# Fitting a two-helix minibinder to an N-acetyltransferase domain

How do you hold on to a surface built mostly from loops, where charged side chains lie among prolines and tyrosines? Charged groups need compensation for the water they give up, while rings need nonpolar partners of a matching shape. That is the problem posed by this site on an N-acetyltransferase domain-containing protein from Actinomycetes. All structures and outcomes here are computed predictions, and none was measured in an experiment.

Target sequence: MDLTTERLVVRDWSEDDAEAALAIYGTTDVTRWLTPAMDRVTDAAAMRSVLQAWQQAQPNLVPPRGRWAVQRKEDGMVVGGLGIHLLPPYEEDLEISWQLHPDAWGEGYASEAARALIGWAFTQDTDELFAVARPNNTRAIATAKRLGMVWVGETDKYYGLRLQVYRIRHTDTI

Starting minibinder, 64 residues: ETPEEKLFREFADKIDSKLDKFDRDYAAAGSAGSKARVDARYHREMKELWQEFKRKLAEIAAAQ

Modelled complex:
Amino acid sequence: MDLTTERLVVRDWSEDDAEAALAIYGTTDVTRWLTPAMDRVTDAAAMRSVLQAWQQAQPNLVPPRGRWAVQRKEDGMVVGGLGIHLLPPYEEDLEISWQLHPDAWGEGYASEAARALIGWAFTQDTDELFAVARPNNTRAIATAKRLGMVWVGETDKYYGLRLQVYRIRHTDTI
Amino acid sequence: ETPEEKLFREFADKIDSKLDKFDRDYAAAGSAGSKARVDARYHREMKELWQEFKRKLAEIAAAQ
């Protein structure tokens, strides 16, 4: 994967990203919104193992599924991560997710990176994507709205959580 | 109400309670050490609930 935006590159993770990834996925302000899908990562060795597992899994995933790094072109900082994955427990719907380093919040990076990934995903025989968020995850909800995603209701069927559900369809972007 | 709908509602209530407790405990924790313990407990408890939820859902599916 190598998607370029105005300010960002969306690329495959490398195990060499471990310290940068730990600054994101080792931070409670980020990971509190990711449980139970992902636990907070405690140290660089654990983060390297996670990245190695993601790298090994990526070639076998059916597109558009995957996990990617978001890197700022200006200084090479890894500012976040993106994912497309099946929503448990039924694994019928594709979720797009995004996480940013807290120092990168407020710059529009999540929407910029996610918009590029959505555009790519719709070239991969995929007609819709979902984003789910707890009601008080106002940052994630704001990003979903900026992406043009439509609120389609509240449900408790995903992750065993009571979540707000947003959807974007390929036809909505044409 | 189907058995699945009942399960979803009951677990969402349990999980909302855990999330509310985490929010209170994390905000009240005064040191990095106590915040880390609250965070670790939260992640452990959410993982346990998630595993229980999956198991109960599988039991409902097996009964059909």

Each step makes one replacement in the binder and is compared with the best design so far.

## Step 1: L to D at position 19

With L to D at position 19, in helix 1, computed binding goes down sharply. The leucine rests against target R134, whereas the aspartate variant cannot be placed reliably on the target. An acid beside an arginine looks attractive, but this short side chain may pay to shed water without reaching a good salt bridge geometry. L19 stays.

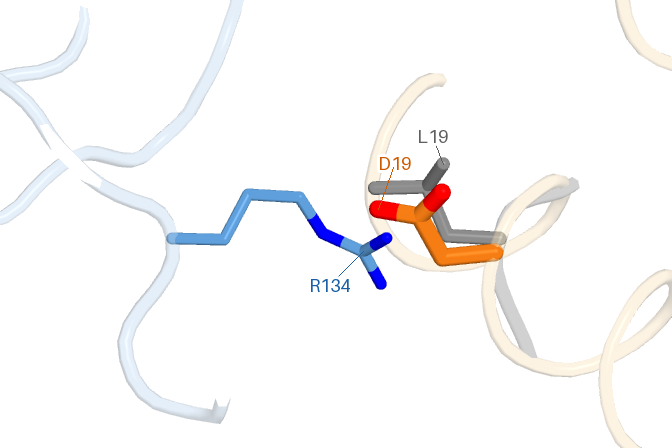
L to D at position 19 near target R134, laid onto the earlier pose, with the old side chain gray, the new one orange and target residues blue. Here and below, any dashes link polar atoms that lie close in one sampled model; the text counts only contacts that most of the models share.

## Step 2: L to Q at position 19

L to Q at position 19 leaves computed binding about the same. Glutamine keeps the contact with target R134 and adds a hydrogen bond to it. A polar group is therefore tolerated here, although the new bond may only repay the cost of taking the amide out of water. Leucine is retained.

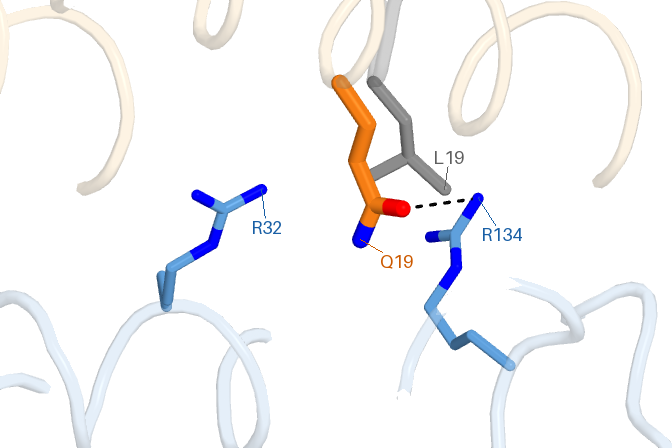
L to Q at position 19, with target R32 and R134.

## Step 3: F to S at position 53

The predicted effect of F to S at position 53, in helix 2, is neutral. The ring covers target P89 and G160, while serine makes no lasting contact. Elsewhere, binder H43 gains a hydrogen bond to target T35. Either the ring contributes little or that bond offsets its loss. The design keeps F53.

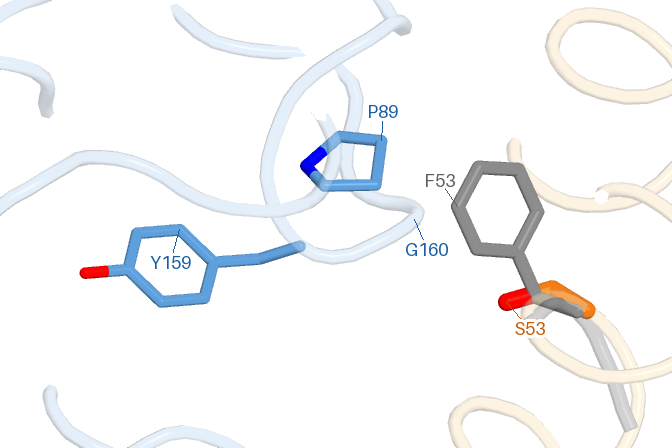
F to S at position 53, with target P89, Y159 and G160.

## Step 4: A to L at position 12

A to L at position 12, in helix 1, is expected to give a much weaker binder. Alanine sits against target D156 and R162, and with leucine no dependable complex is predicted. The likely reason is crowding, since a gap that fits a methyl group need not fit a branched chain. A12 stays.

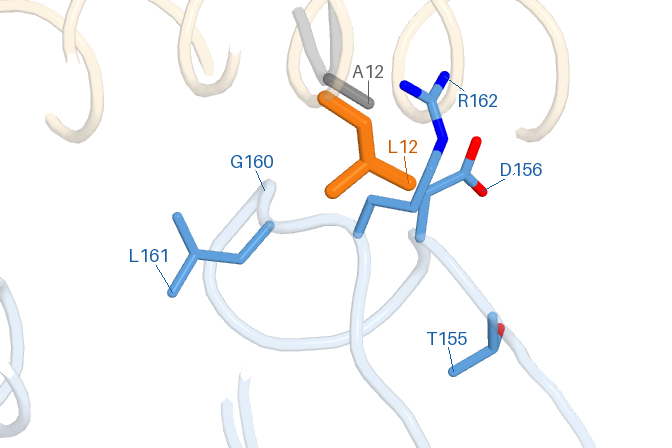
A to L at position 12, laid onto the earlier pose near target D156, L161 and R162.

## Step 5: F to R at position 8

With F to R at position 8, in helix 1, computed binding goes up sharply. Phenylalanine lies against target Y90, D156 and K157. Arginine stays in contact with D156, forms a salt bridge with it and hydrogen bonds to Y90. It probably helps by giving these polar groups partners that a phenyl ring cannot supply.

Binder W50 also gains contact with target P89, while binder I15 loses touch with target G160. R8 is carried forward.

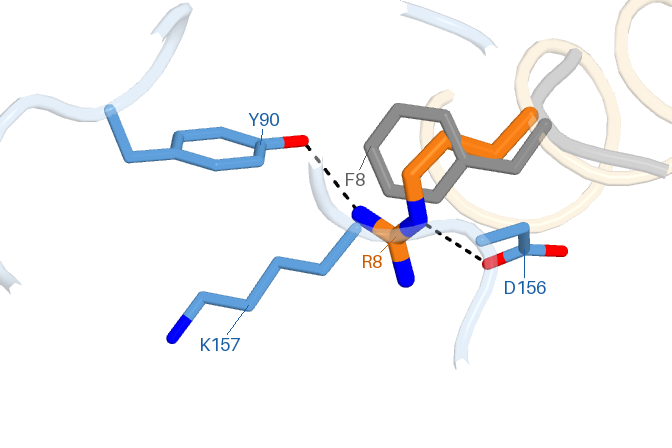
F to R at position 8, with target Y90, D156 and K157.

## Step 6: W to V at position 50

W to V at position 50, in helix 2, has a strongly negative predicted effect. Tryptophan spans target P36, P88, P89 and Y159, and the valine variant has no convincing bound arrangement. Proline rings sit well against broad aromatic faces, and valine is presumably too small to bridge these loops. W50 is retained.

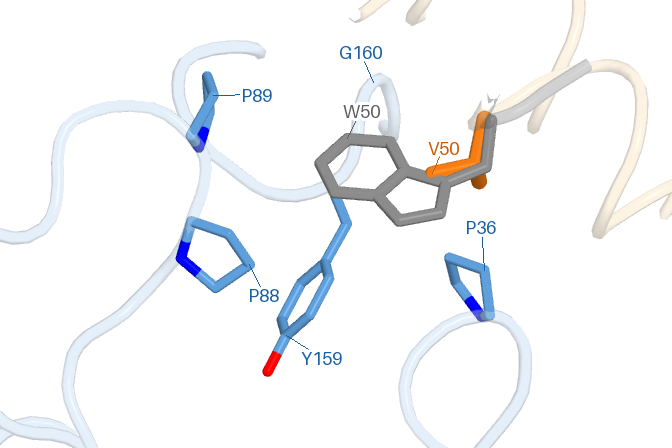
W to V at position 50, laid onto the earlier pose among target P36, P88, P89 and Y159.

## Step 7: A to Y at position 12

After A to Y at position 12, the design is expected to be a far weaker binder. Alanine is tucked against target R162, whereas tyrosine leaves the binder's placement uncertain. An aromatic ring can stack on arginine, but this result and the leucine one both suggest a lack of room. Alanine remains.

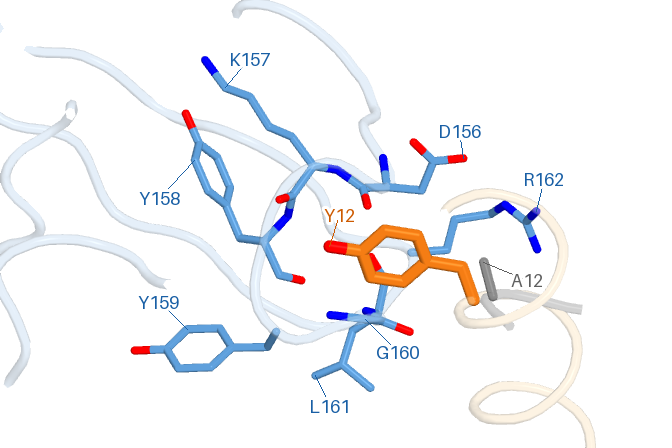
A to Y at position 12, laid onto the earlier pose beside target residues D156 through R162.

## Step 8: H to Y at position 43

For H to Y at position 43, in helix 2, the predicted effect is strongly negative. Histidine touches target T31 in the best design so far, and the tyrosine variant yields no reliable complex. That contact alone does not explain so large a loss. H43 stays.

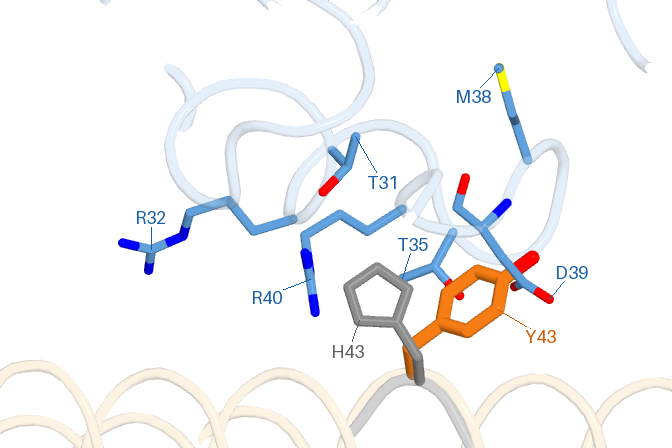
H to Y at position 43, laid onto the earlier pose near target T31, D39 and R40.

## Step 9: F to Y at position 22

F to Y at position 22, in helix 1, sends computed binding steeply down. Phenylalanine leans on target R32, but with tyrosine the binder finds no well-defined position. The only addition is a hydroxyl, which might crowd its neighbors or be buried without a partner, though the contacts cannot settle this. F22 is kept.

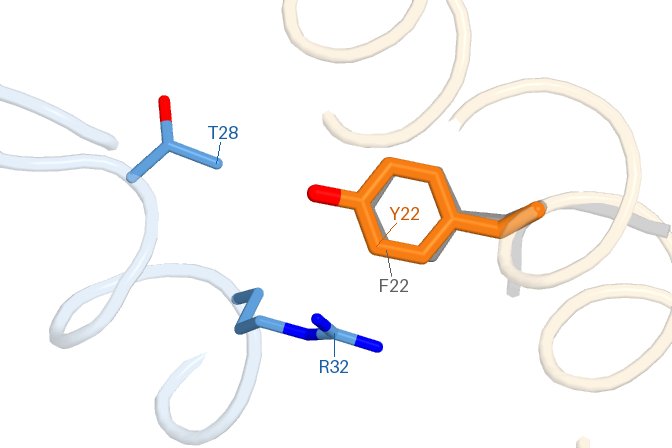
F to Y at position 22, laid onto the earlier pose near target T28 and R32.

## Step 10: W to F at position 50

W to F at position 50 is expected to make a much weaker binder. In place of tryptophan's fit against target P36, P88, P89 and Y159, there is no trustworthy interface. Taken with valine, this suggests that being nonpolar, or even aromatic, is insufficient, and that the patch needs the breadth of the indole. Tryptophan stays.

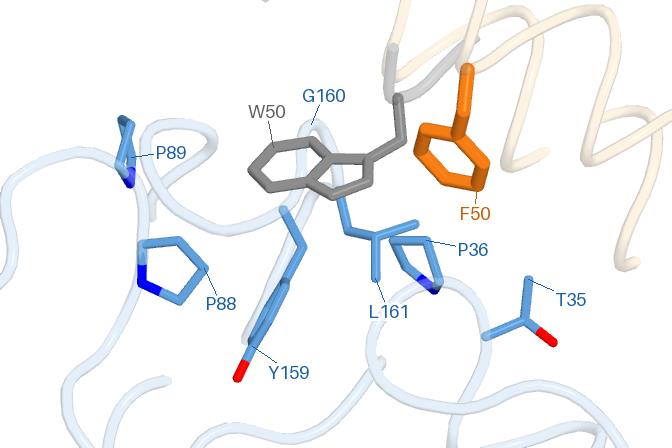
W to F at position 50, with target P36, P88, P89 and Y159.

## Step 11: H to N at position 43

With H to N at position 43, computed binding falls a long way. Histidine lies against target T31, while the asparagine variant cannot be positioned with confidence. Asparagine can mimic some of histidine's hydrogen bonding, so the missing feature may be the ring's surface or reach. Histidine is retained.

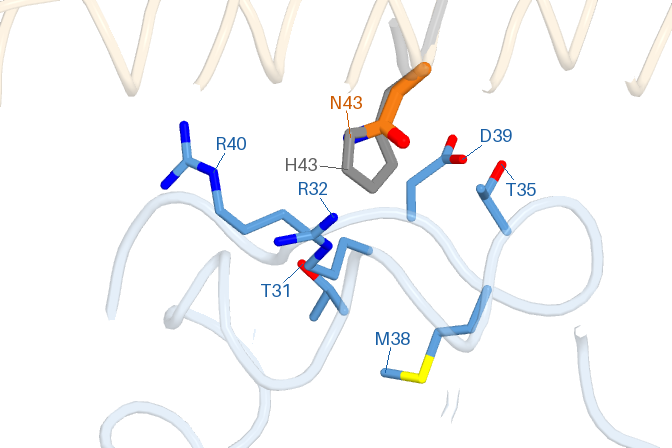
H to N at position 43, laid onto the earlier pose near target T31, T35 and M38.

## Step 12: K to L at position 47

K to L at position 47, in helix 2, makes no appreciable difference to computed binding. Lysine forms a salt bridge with target D39, which leucine only grazes. Salt bridges open to water often contribute little net energy, and this may be such a case. The design keeps K47.

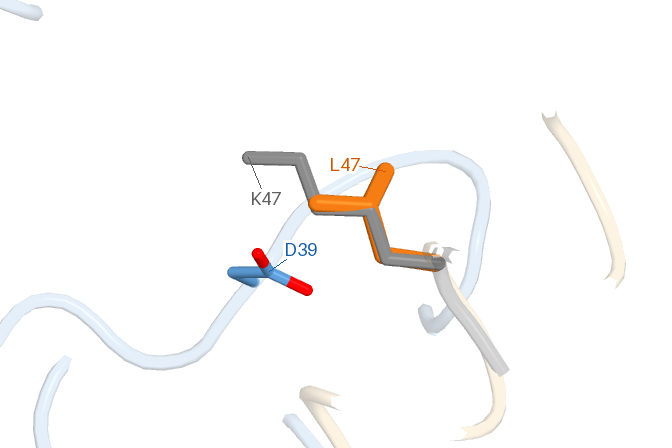
K to L at position 47, with target D39.

## Step 13: H to E at position 43

The predicted effect of H to E at position 43 is large and negative. Histidine's contact with target T31 gives way to a complex too uncertain to interpret. Like asparagine, glutamate lacks a ring, and its charge could also be repelled by target D39 and nearby backbone carbonyls. H43 remains.

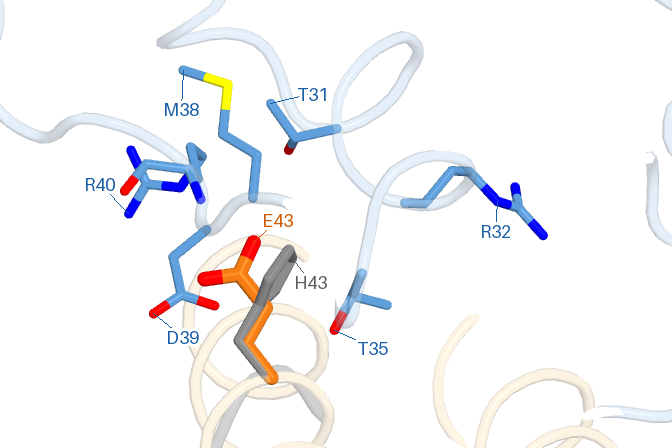
H to E at position 43, laid onto the earlier pose near target T31, D39 and R40.

## Step 14: F to T at position 11

F to T at position 11, in helix 1, is expected to give a stronger binder. Phenylalanine hardly reaches target G160, whereas threonine settles against it, and binder I15 regains its own contact there. Glycine has no side chain, so a smaller residue opposite it plausibly lets the helix approach the loop more closely.

Farther along, target R134 gains a hydrogen bond with binder Y42 and loses a salt bridge with binder D23. T11 is carried forward alongside R8.

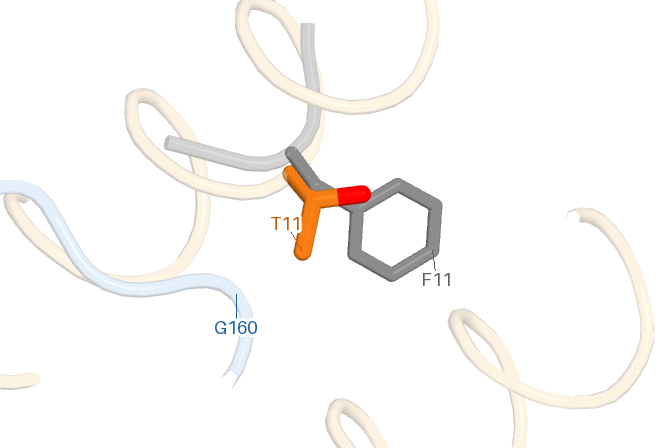
F to T at position 11, with target G160.

## Step 15: A to W at position 61

After A to W at position 61, near the end of helix 2, computed binding is essentially unchanged. Alanine has no persistent partner, and tryptophan reaches target Y90. However, binder L57 loses its contact with that tyrosine, so the new ring seems to trade one contact for another. A61 stays.

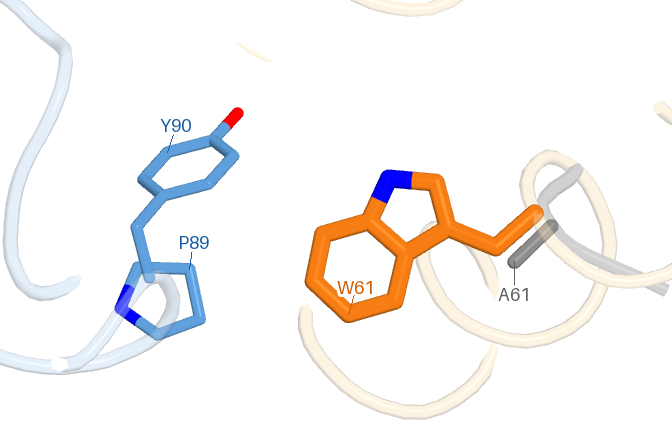
A to W at position 61, with target P89 and Y90.

## Step 16: L to D at position 19

L to D at position 19, now made with R8 and T11 present, has a strongly negative predicted effect. Leucine still rests on target R134, and aspartate again gives no credible complex. Since glutamine is tolerated, the trouble is probably aspartate's charge or short reach. Leucine is kept.

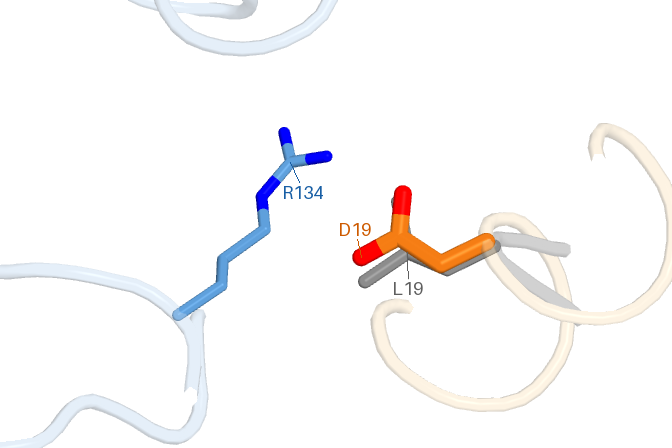
L to D at position 19, laid onto the earlier pose beside target R134.

## Step 17: H to Y at position 43

H to Y at position 43, now made with T11 present, leaves computed binding about level. Histidine contacts target T31, D39 and R40. Tyrosine lies against target T31, T35 and R40, and hydrogen bonds to T31 and the backbone of R32.

This variant differs from that of step 8 only at position 11, so a better seated helix 1 may let the interface accommodate the larger ring. A replacement's effect can depend on distant residues. With no gain, H43 stays.

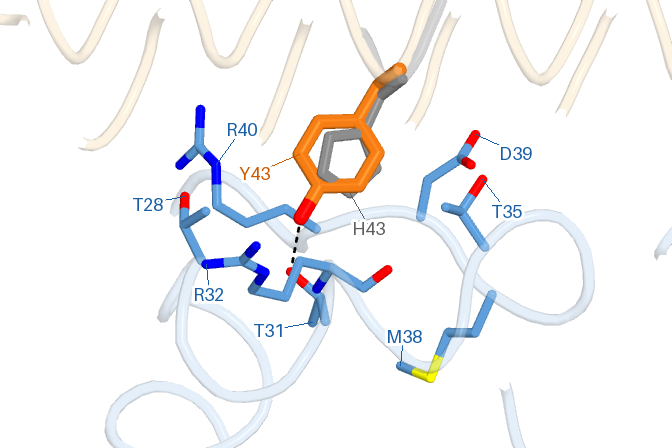
H to Y at position 43, with target T31, R32, T35 and R40.

## Step 18: Y to Q at position 42

With Y to Q at position 42, in helix 2, computed binding goes up. Tyrosine presses against target R32 and T35 and hydrogen bonds to target R134 and the R32 backbone. Glutamine keeps only the backbone bond and adds one to T35.

Binder D23 recovers its salt bridge with target R134, and binder Y26 gains hydrogen bonds to target T28 and the D29 backbone. Meanwhile, binder F22 loses contact with target R32, and binder D39 loses its hydrogen bond to target T28. The slimmer, flexible amide probably lets this polar region pair up better overall. Q42 is carried forward.

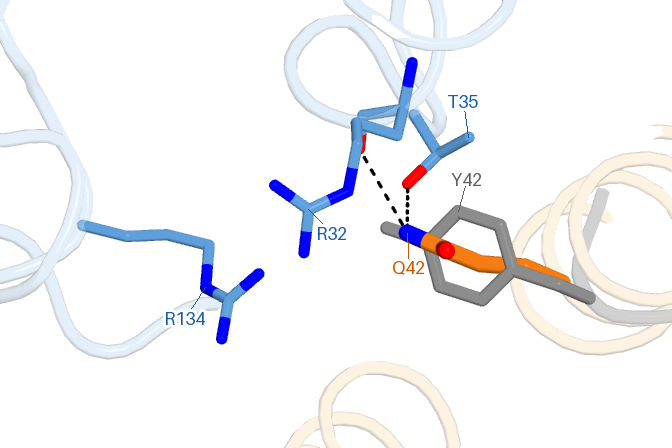
Y to Q at position 42, with target R32, T35 and R134.

## Step 19: Y to V at position 26

Y to V at position 26, in helix 1, is expected to produce a far weaker binder. Tyrosine lies against target T28 and R32 and hydrogen bonds to T28 and to both the side chain and backbone of D29. The valine variant has no reliable placement, presumably because it offers neither the reach nor the hydroxyl. Y26 is retained.

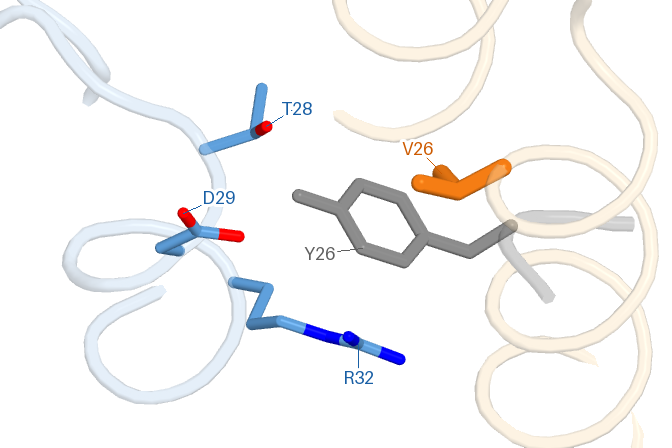
Y to V at position 26, laid onto the earlier pose near target T28, D29 and R32.

## The resulting design

The best design overall comes from step 18. It combines F to R at position 8, F to T at position 11 and Y to Q at position 42. Its interface is predicted with confidence, and it is expected to be a much stronger binder than the start.

Final sequence: ETPEEKLRRETADKIDSKLDKFDRDYAAAGSAGSKARVDARQHREMKELWQEFKRKLAEIAAAQ

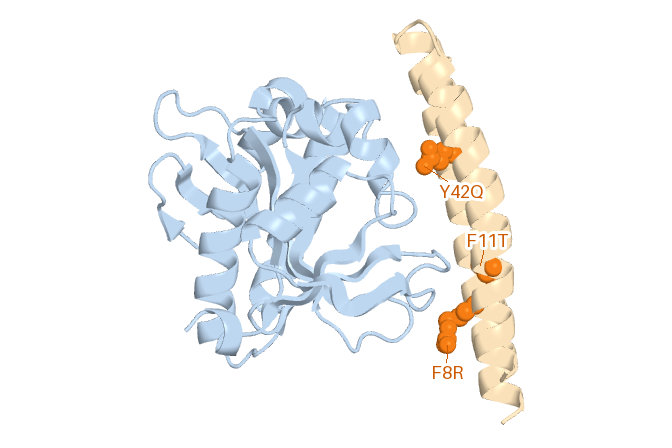
The whole final complex, with the target pale blue, the binder pale orange and side chains that differ from the start as orange spheres.

## What this target wants from a binder

The predictions favor aromatic rings in specific places: binder W50 across the target's prolines and Y159, and binder Y26 against target T28, D29 and R32. They also favor keeping binder F22 over tyrosine, and keeping H43, for which tyrosine substitutes in only one of the two backgrounds tried.

Elsewhere they prefer polar side chains to rings: arginine at binder position 8 for target D156 and Y90, a compact threonine at 11 against target G160, and glutamine at 42 for target T35 and the R32 backbone. In the modelled complex, binder D13, D16, D23 and D39 pair with the target's arginines, although no step tests them.

The replacements to avoid, by these predictions, are bulky residues at binder position 12, aspartate at 19, valine at 26, asparagine or glutamate at 43, and smaller side chains at 50. Leucine and glutamine serve about equally at 19, and positions 47, 53 and 61 each accept the replacement tried with little change in computed binding.